The target was UbiJ, a ubiquinone biosynthesis protein from Burkholderiales, or possibly one domain of it. Its binding site was a largely helical surface that mixed hydrophobic and charged side chains and was bordered by strands and loops.

Target sequence: MQSMSTAPSFPIPKPPDWLLHEMQQRVVLLLNHVMQQEPEALARLKRQKGQVAGIESAWVAMKLRVTPAGLLDLAEADAEPDLSLKVLEANPLSILQTLLSGEKPRMEVSGDVMLAAEVNWLVDHVRWDVEEDLSRILGDVPAHTLMKAVRGIGDTLKAFIAPKMQKPSHPESTTS

The starting binder was a three-helix miniprotein of 68 residues: GELAAIFAFLFSDDFFDLQYGLAELYRAAYEEGDEEALEFLEKYVRRFKGNPRLYRYFERYVRELKAR

Folding the sequences together gives this model.
């Protein structure tokens, strides 16, 4: 099909605005889900109601406002942050993999000292029990439906993360 | 692998339904005296229109509060 230009290396493509917003909403929902499982996390954040945390990375930024109940919601793009978290990882998948491994992503933190202390406490004490959440899906969803969703998500990630199109790879030869 | 399964969870209906629990937390905060929480409760009630039982429960609660 392709008879024109070769496959040059791409910069990391930015997702469409609607997908970026959807991903941000899902991140907020995940954070709230994880925090609500730890009552002390919500109690700590309630004391910071109204505060805004700005999160910046190399190619995406979002602002989170502490709401009643100690939960988070997306703030407006022009909201003034009380705390700034600059994520030094250049790849958003690297951020996710670091968090899943139990390690902290590299960050620069500045701003309100009390909010920073609560964020640090959350990072140290709140854990996402991934196996428990995934077990709920496996118990309620037929295997073929889950495999279909996993394949669809994998295809979507390939379209947004890297120019690794249809090139097959040899899995064993790349793992040592 | 694990990343793909986690992504499937984040976009599943089960994960989306977690917003029901968030609505309960906002209702409780409102009843503890934080009037701002009502705005967030109303925000999540609108998202429940696909689940009629949860929608009617919270929508009735909000409607009766506003009538006072």
């Amino acid at each position: 099909m392709q008879s024109m230009s070769t496959a040059p290396s791409f910069p990391i493509p930015k997702p469409p605005d609607w997908l970026l917003h959807e991903m941000q909403q899902r991140v907020v929902l995940l954070l709230n889900h994880v925090m609500q499982q730890e009552p002390e996390a919500l109690a700590r954040l309630k004391r910071q109601k109204g505060q805004v945390a700005g999160i910046e990375s190399a190619w995406v930024a979002m602002k989170l406002r502490v709401t009643p109940a100690g939960l988070l919601d997306l703030a407006e793009a022009d909201a003034e942050p009380d705390l700034s978290l600059k994520v030094l990882e250049a790849n958003p998948l690297s951020i996710l993999q670091t968090l899943l491994s139990g390690e902290k992503p590299r960050m620069e933190v500045s701003g309100d000292v009390m909010l920073a202390a609560e964020v640090n406490w959350l990072v140290d004490h709140v854990r996402w029990d991934v196996e428990e959440d995934l077990s709920r899906i496996l118990g309620d969803v037929p295997a073929h439906t889950l495999m279909k969703a996993v394949r669809g998500i994998g295809d979507t990630l390939k379209a947004f993360i890297a120019p690794k199109m249809q090139k097959p790879s040899h899995p064993e030869s790349t793992t040592s | 692998g694990e990343l793909a399964a986690i992504f499937a969870f984040l976009f599943s209906d089960d994960f989306f339904d977690l917003q029901y629990g968030l609505a309960e937390l906002y209702r409780a905060a409102y009843e503890e005296g934080d009037e701002e929480a009502l705005e967030f409760l109303e925000k999540y009630v609108r998202r429940f229109k696909g689940n009629p039982r949860l929608y009617r429960y919270f929508e009735r609660y909000v409607r009766e509060l506003k009538a006072r």

All structures and binding effects described here were predicted by computation, and none was measured. Each round edited the best design so far, called the template, and was judged against it.

Round 1 combined Phe7Ala+Phe16Leu+Glu36Phe and was predicted to bind far more weakly. In the template, the binder's Phe7 lay against target Ile153 and Leu157, Phe16 rested on target Arg26, and Glu36 formed a salt bridge with target Lys49. The edits removed two aromatic rings and a complementary charge. The variant could not be placed reliably on the target, so its contacts were unknown.

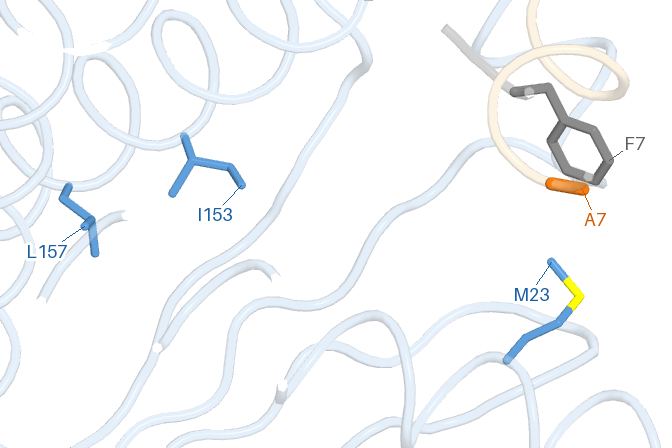
Phe7Ala near target Met23, Ile153 and Leu157, with the old side chain gray, the new one orange and target residues blue. These views use one predicted model apiece and draw its polar contacts as dashes; the description keeps to bonds found in a majority of the models.

Round 2, Phe7Ile+Phe15Val, also gave much weaker predicted binding and no dependable model of the complex. Phe15, in the binder's second helix, had covered target Leu29 and Leu30. Both replacements were hydrophobic, but smaller, β-branched side chains may have lacked the reach of the rings.

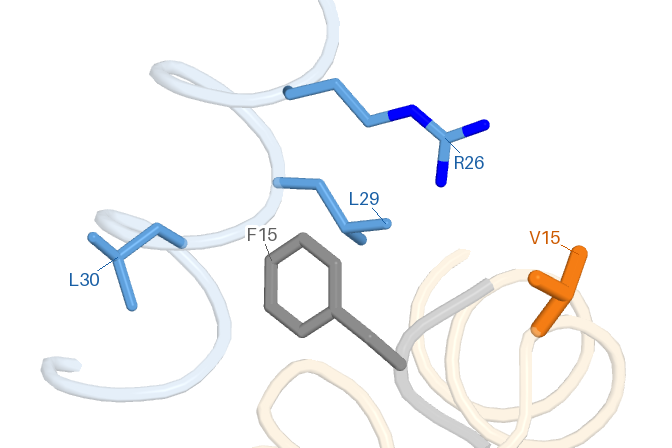
Phe15Val, overlaid on the template's pose, with target Arg26, Leu29 and Leu30.

With Ala4Val+Phe15Arg+Ala29Leu, round 3 was predicted to bind far more weakly. The binder's Ala4 had only grazed target Val150 and Ile153, while its Ala29 sat against target Ala69. No convincing pose emerged. A charge facing the two leucines beneath Phe15 was a plausible liability, though crowding at either former alanine could also have contributed.

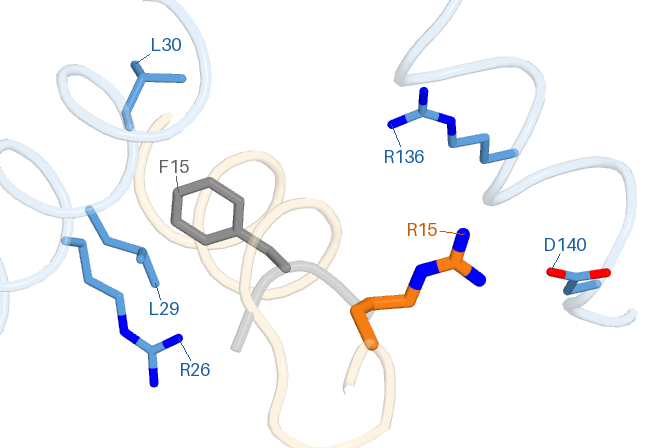
Phe15Arg, overlaid on the template's pose, with target Arg26, Leu29, Leu30, Arg136 and Asp140.

Round 4 introduced Ala5Ser+Phe7Tyr+Arg47Lys, and predicted binding weakened sharply. The binder's Ala5 had touched target Leu134, and Arg47 had made only glancing contact with target Gln25. The two edits in the first helix added hydroxyl groups at hydrophobic contacts, which may have been costly, but the pose was too uncertain to tell.

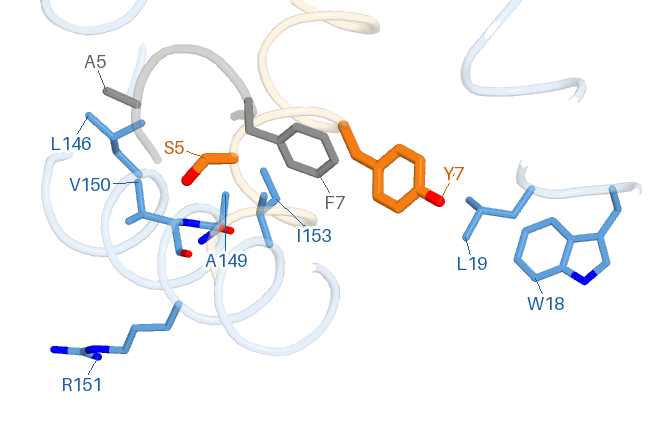
Phe7Tyr and Ala5Ser, overlaid on the template's pose, with target residues including Trp18, Leu19, Val150 and Ile153.

The round 5 variant, Ala8Ile+Phe16Leu+Tyr26Leu, was expected to bind much more weakly and likewise lacked a reliable pose. The binder's Ala8 had sat at the fringe of a patch around target Val150. Its Tyr26 had hydrogen-bonded to target Thr67 and packed against Thr67, Pro68 and Leu71. Leucine could not supply that bond, although either accompanying edit might also have mattered.

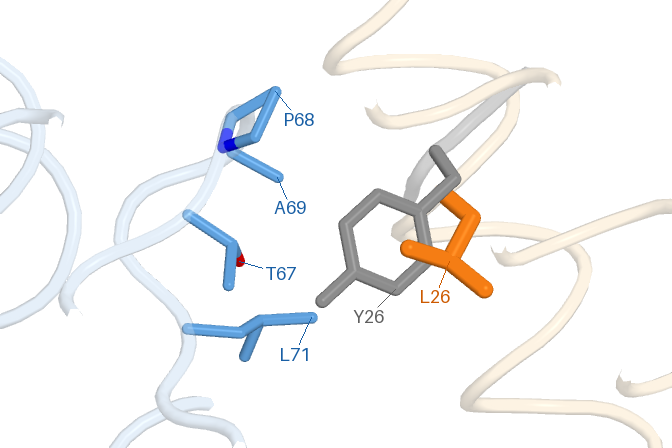
Tyr26Leu, overlaid on the template's pose, with target Thr67, Pro68, Ala69 and Leu71.

In round 6, Asp34Ser alone made predicted binding far weaker. Asp34, in the loop between the binder's second and third helices, had paired with target Lys49 and touched Pro68. The variant's placement was unresolved, but the result suggested that a neutral hydroxyl could not stand in for the carboxylate beside this lysine.

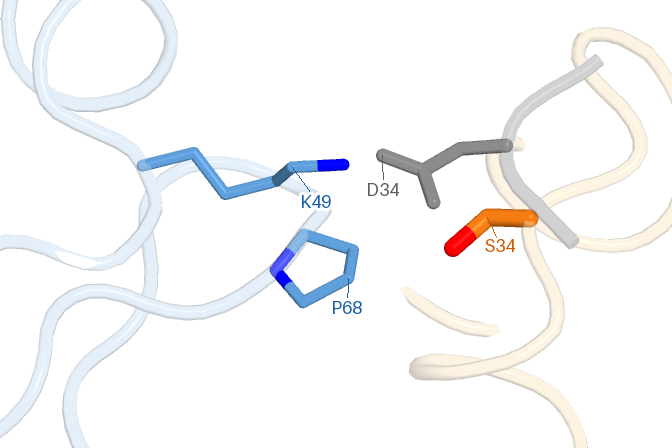
Asp34Ser, overlaid on the template's pose, with target Lys49 and Pro68.

Round 7 made the single edit Ile6Phe and was predicted to bind much more weakly. The binder's Ile6 had nestled among target Leu100, Trp128 and Val130. Phenylalanine preserved the hydrophobic character, so its larger, flatter shape was the likelier problem, though no trustworthy complex was available to show a clash.

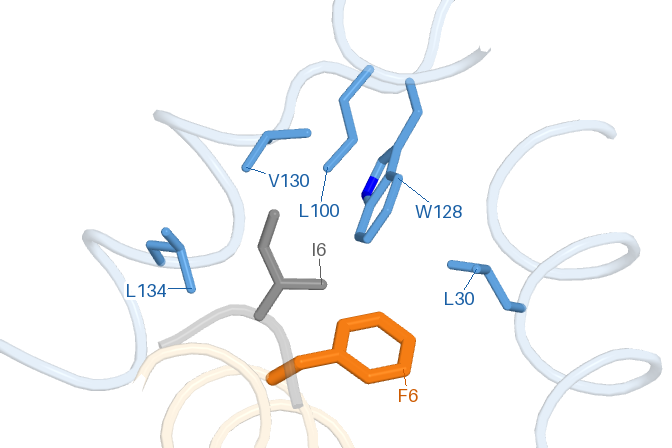
Ile6Phe, overlaid on the template's pose, with target Leu30, Leu100, Trp128, Val130 and Leu134.

For Phe7Tyr+Phe11Met in round 8, the prediction was far weaker binding, again without a settled pose. The binder's Phe11 had rested on target Arg26, and methionine offered no flat ring to lay against an arginine. Every replacement of Phe7 so far had fared badly, but always alongside other edits, so its own importance remained unproven.

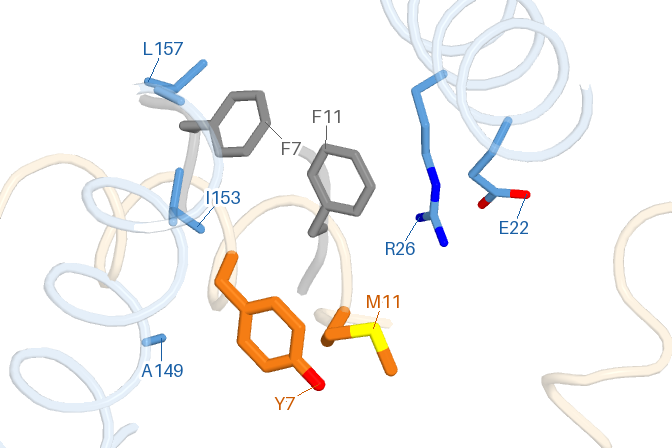
Phe11Met and Phe7Tyr, overlaid on the template's pose, with target Glu22, Arg26, Ala149, Ile153 and Leu157.

Round 9 introduced Leu22Gln and was predicted to bind more tightly. Leu22, in the binder's second helix, had packed against target Asn32 and Leu71. Glutamine kept those contacts, reached target Leu29, and hydrogen-bonded to both Asn32 and the backbone of Leu29. Its amide apparently satisfied polar groups that leucine could only cover. Elsewhere, the binder's Tyr44 gained contact with target Leu29, while Phe7 left Ile153 and Leu157 and Tyr26 left Pro68. This variant became the template.

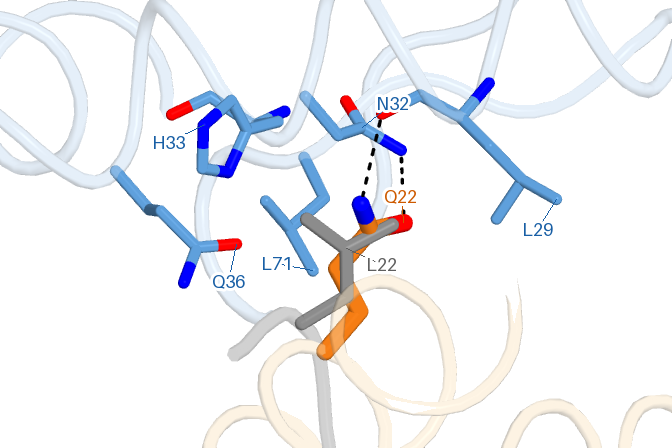
Leu22Gln with target Leu29, Asn32, His33, Gln36 and Leu71.

Round 10, Phe11Tyr+Gln22Phe, was predicted to bind far more weakly than the new template, and its pose could not be established. Phenylalanine at binder position 22 added bulk and could not make the glutamine's hydrogen bonds. That fitted a preference for an amide there, but the added hydroxyl at position 11, near target Arg26, could have shared the blame.

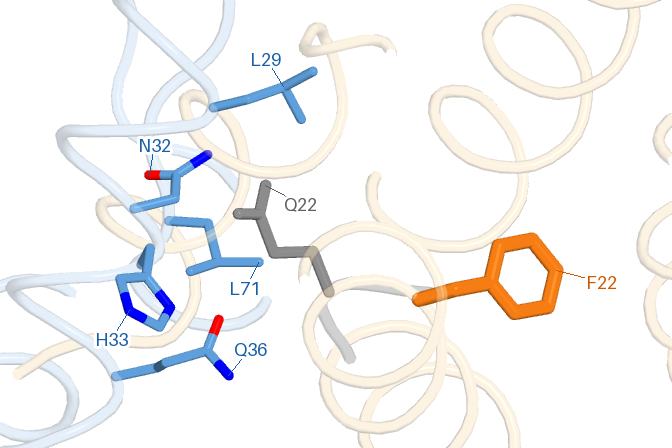
Gln22Phe, overlaid on the template's pose, with target Leu29, Asn32, His33, Gln36 and Leu71.

Leu25Ala, in round 11, gave weaker predicted binding. The binder's Leu25 had spanned target Gln36, Leu42 and Leu71, whereas alanine reached only Leu71. New contacts appeared: binder Phe7 met target Met23, Gly21 made a backbone hydrogen bond to target Gln36, and Glu32 paired with target Lys46. They apparently did not compensate for the lost packing.

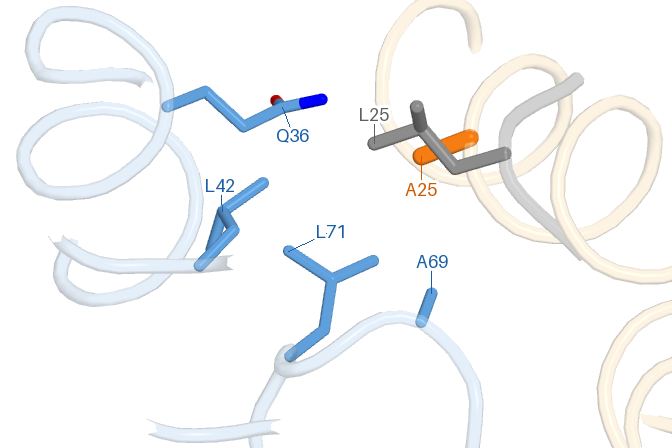
Leu25Ala with target Gln36, Leu42, Ala69 and Leu71.

The combination in round 12, Phe16Met+Phe40Tyr+Arg47Tyr, was predicted to bind more tightly. The binder's Phe16 no longer had a consistent partner in the template, whereas methionine reached target Leu29. Tyr40 kept the contacts of Phe40 with target Thr67, Pro68 and Asp73. In the third helix, Arg47 had merely brushed target Gln25 and Leu29, but tyrosine packed against both and hydrogen-bonded to Gln25. Fuller coverage of Leu29 may have helped, though no edit could be credited alone. All three were carried forward.

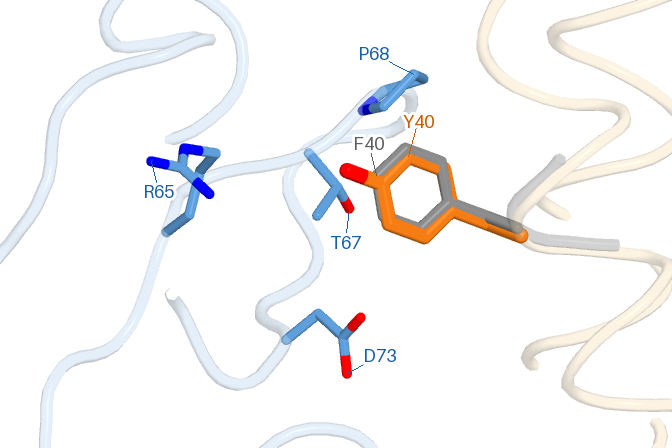
Phe40Tyr, with the earlier binder overlaid on the new pose, beside target Arg65, Thr67, Pro68 and Asp73.

Round 13 tested Phe15Met, which was expected to bind more weakly. Methionine kept contact with target Leu29 and picked up Arg26, but lost Leu30. The binder's Phe7, Leu10 and Lys43 gained packing against target Met23, Arg26 and Asp73, respectively. Consistent with the valine and arginine variants, this single edit suggested that the broad phenyl ring was best suited to covering both leucines.

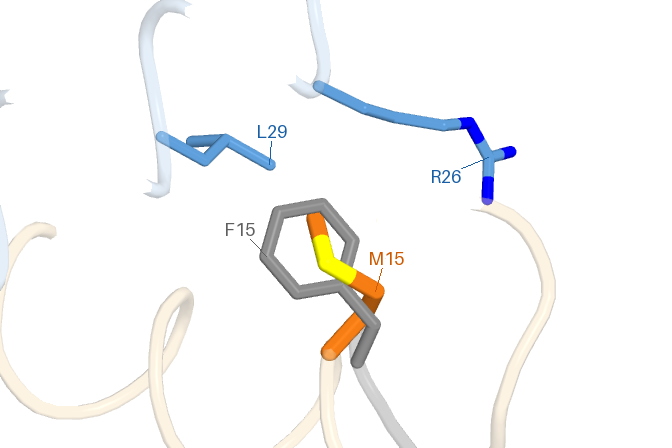
Phe15Met, with the earlier binder overlaid on the new pose, beside target Arg26 and Leu29.

With Phe11Leu+Lys43Ile in round 14, predicted binding became weaker. The binder's Phe11 had packed against target Met23 and Arg26, while leucine made only a backbone hydrogen bond to Arg26. Isoleucine gave up the salt bridge from Lys43 to target Asp73 and scarcely reached that residue. The binder's Tyr47 met target Val28 and traded its hydrogen bond to Gln25 for bonds to Asp73 and the Leu74 backbone, while Gln22 lost its bond to the Leu29 backbone. Either edit could have caused the decline.

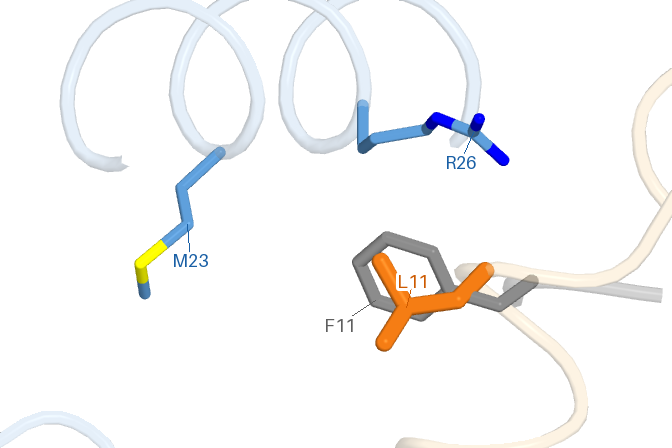
Phe11Leu with target Met23 and Arg26.

Round 15 paired Asp14Glu+Gln19Leu and was predicted to bind more tightly. The binder's Asp14 had touched target Ile137, whereas the longer glutamate lay against Arg136, a complementary charge, although no salt bridge was modelled. Leu19 kept the contact of Gln19 with target Leu29, presumably offering a better hydrophobic match. Binder Phe15 gained target His33, while Ile6 lost Leu100 and Met16 lost Leu29. The separate contributions of the two edits were unknown, and both were kept.

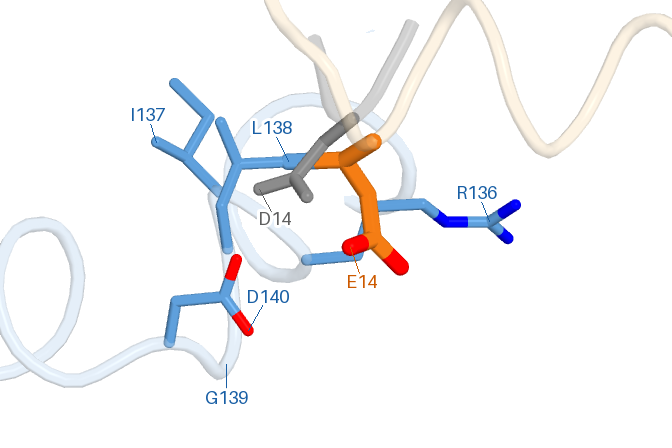
Asp14Glu with target Arg136, Ile137, Leu138, Gly139 and Asp140.

That variant was the best design overall. It carried Asp14Glu+Phe16Met+Gln19Leu+Leu22Gln+Phe40Tyr+Arg47Tyr and was predicted to bind far more tightly than the starting binder, with a confidently modelled interface.

Final sequence: GELAAIFAFLFSDEFMDLLYGQAELYRAAYEEGDEEALEYLEKYVRYFKGNPRLYRYFERYVRELKAR

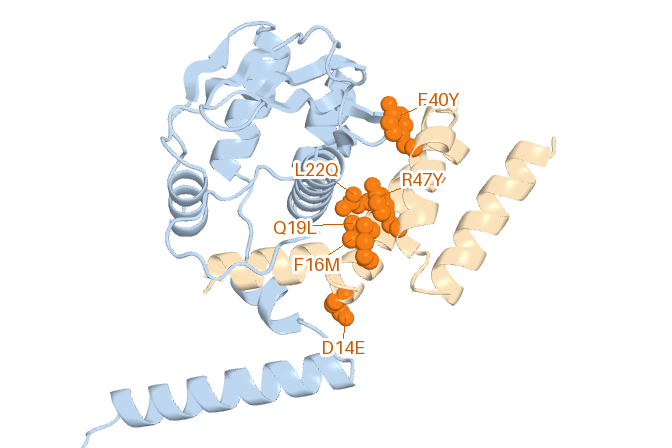
The final complex, with the target pale blue, the binder pale orange and side chains that differ from the start shown as orange spheres.

The predictions favored a binder that covered this target's hydrophobic patches closely and met their polar borders with complementary groups. Single edits gave the clearest guidance. They favored isoleucine over phenylalanine at binder position 6, near target Trp128; phenylalanine at 15, across Leu29 and Leu30; glutamine at 22, bonding to Asn32 and the Leu29 backbone; leucine over alanine at 25, beside Leu71; and aspartate at 34, facing Lys49.

Combined edits and the final model gave more tentative support to the rest. The binder's Leu19, Tyr44 and Tyr47 surrounded target Leu29, Phe7 and Phe11 rested on Met23, and Glu14 lay beside Arg136. Its Tyr26 and Tyr40 covered target Thr67 and Pro68, while Glu36 and Lys43 paired with target Lys49 and Asp73. The predictions argued against enlarging position 6, trimming positions 15 or 25, or removing the charges and hydrogen bonds that the target's polar groups already engaged.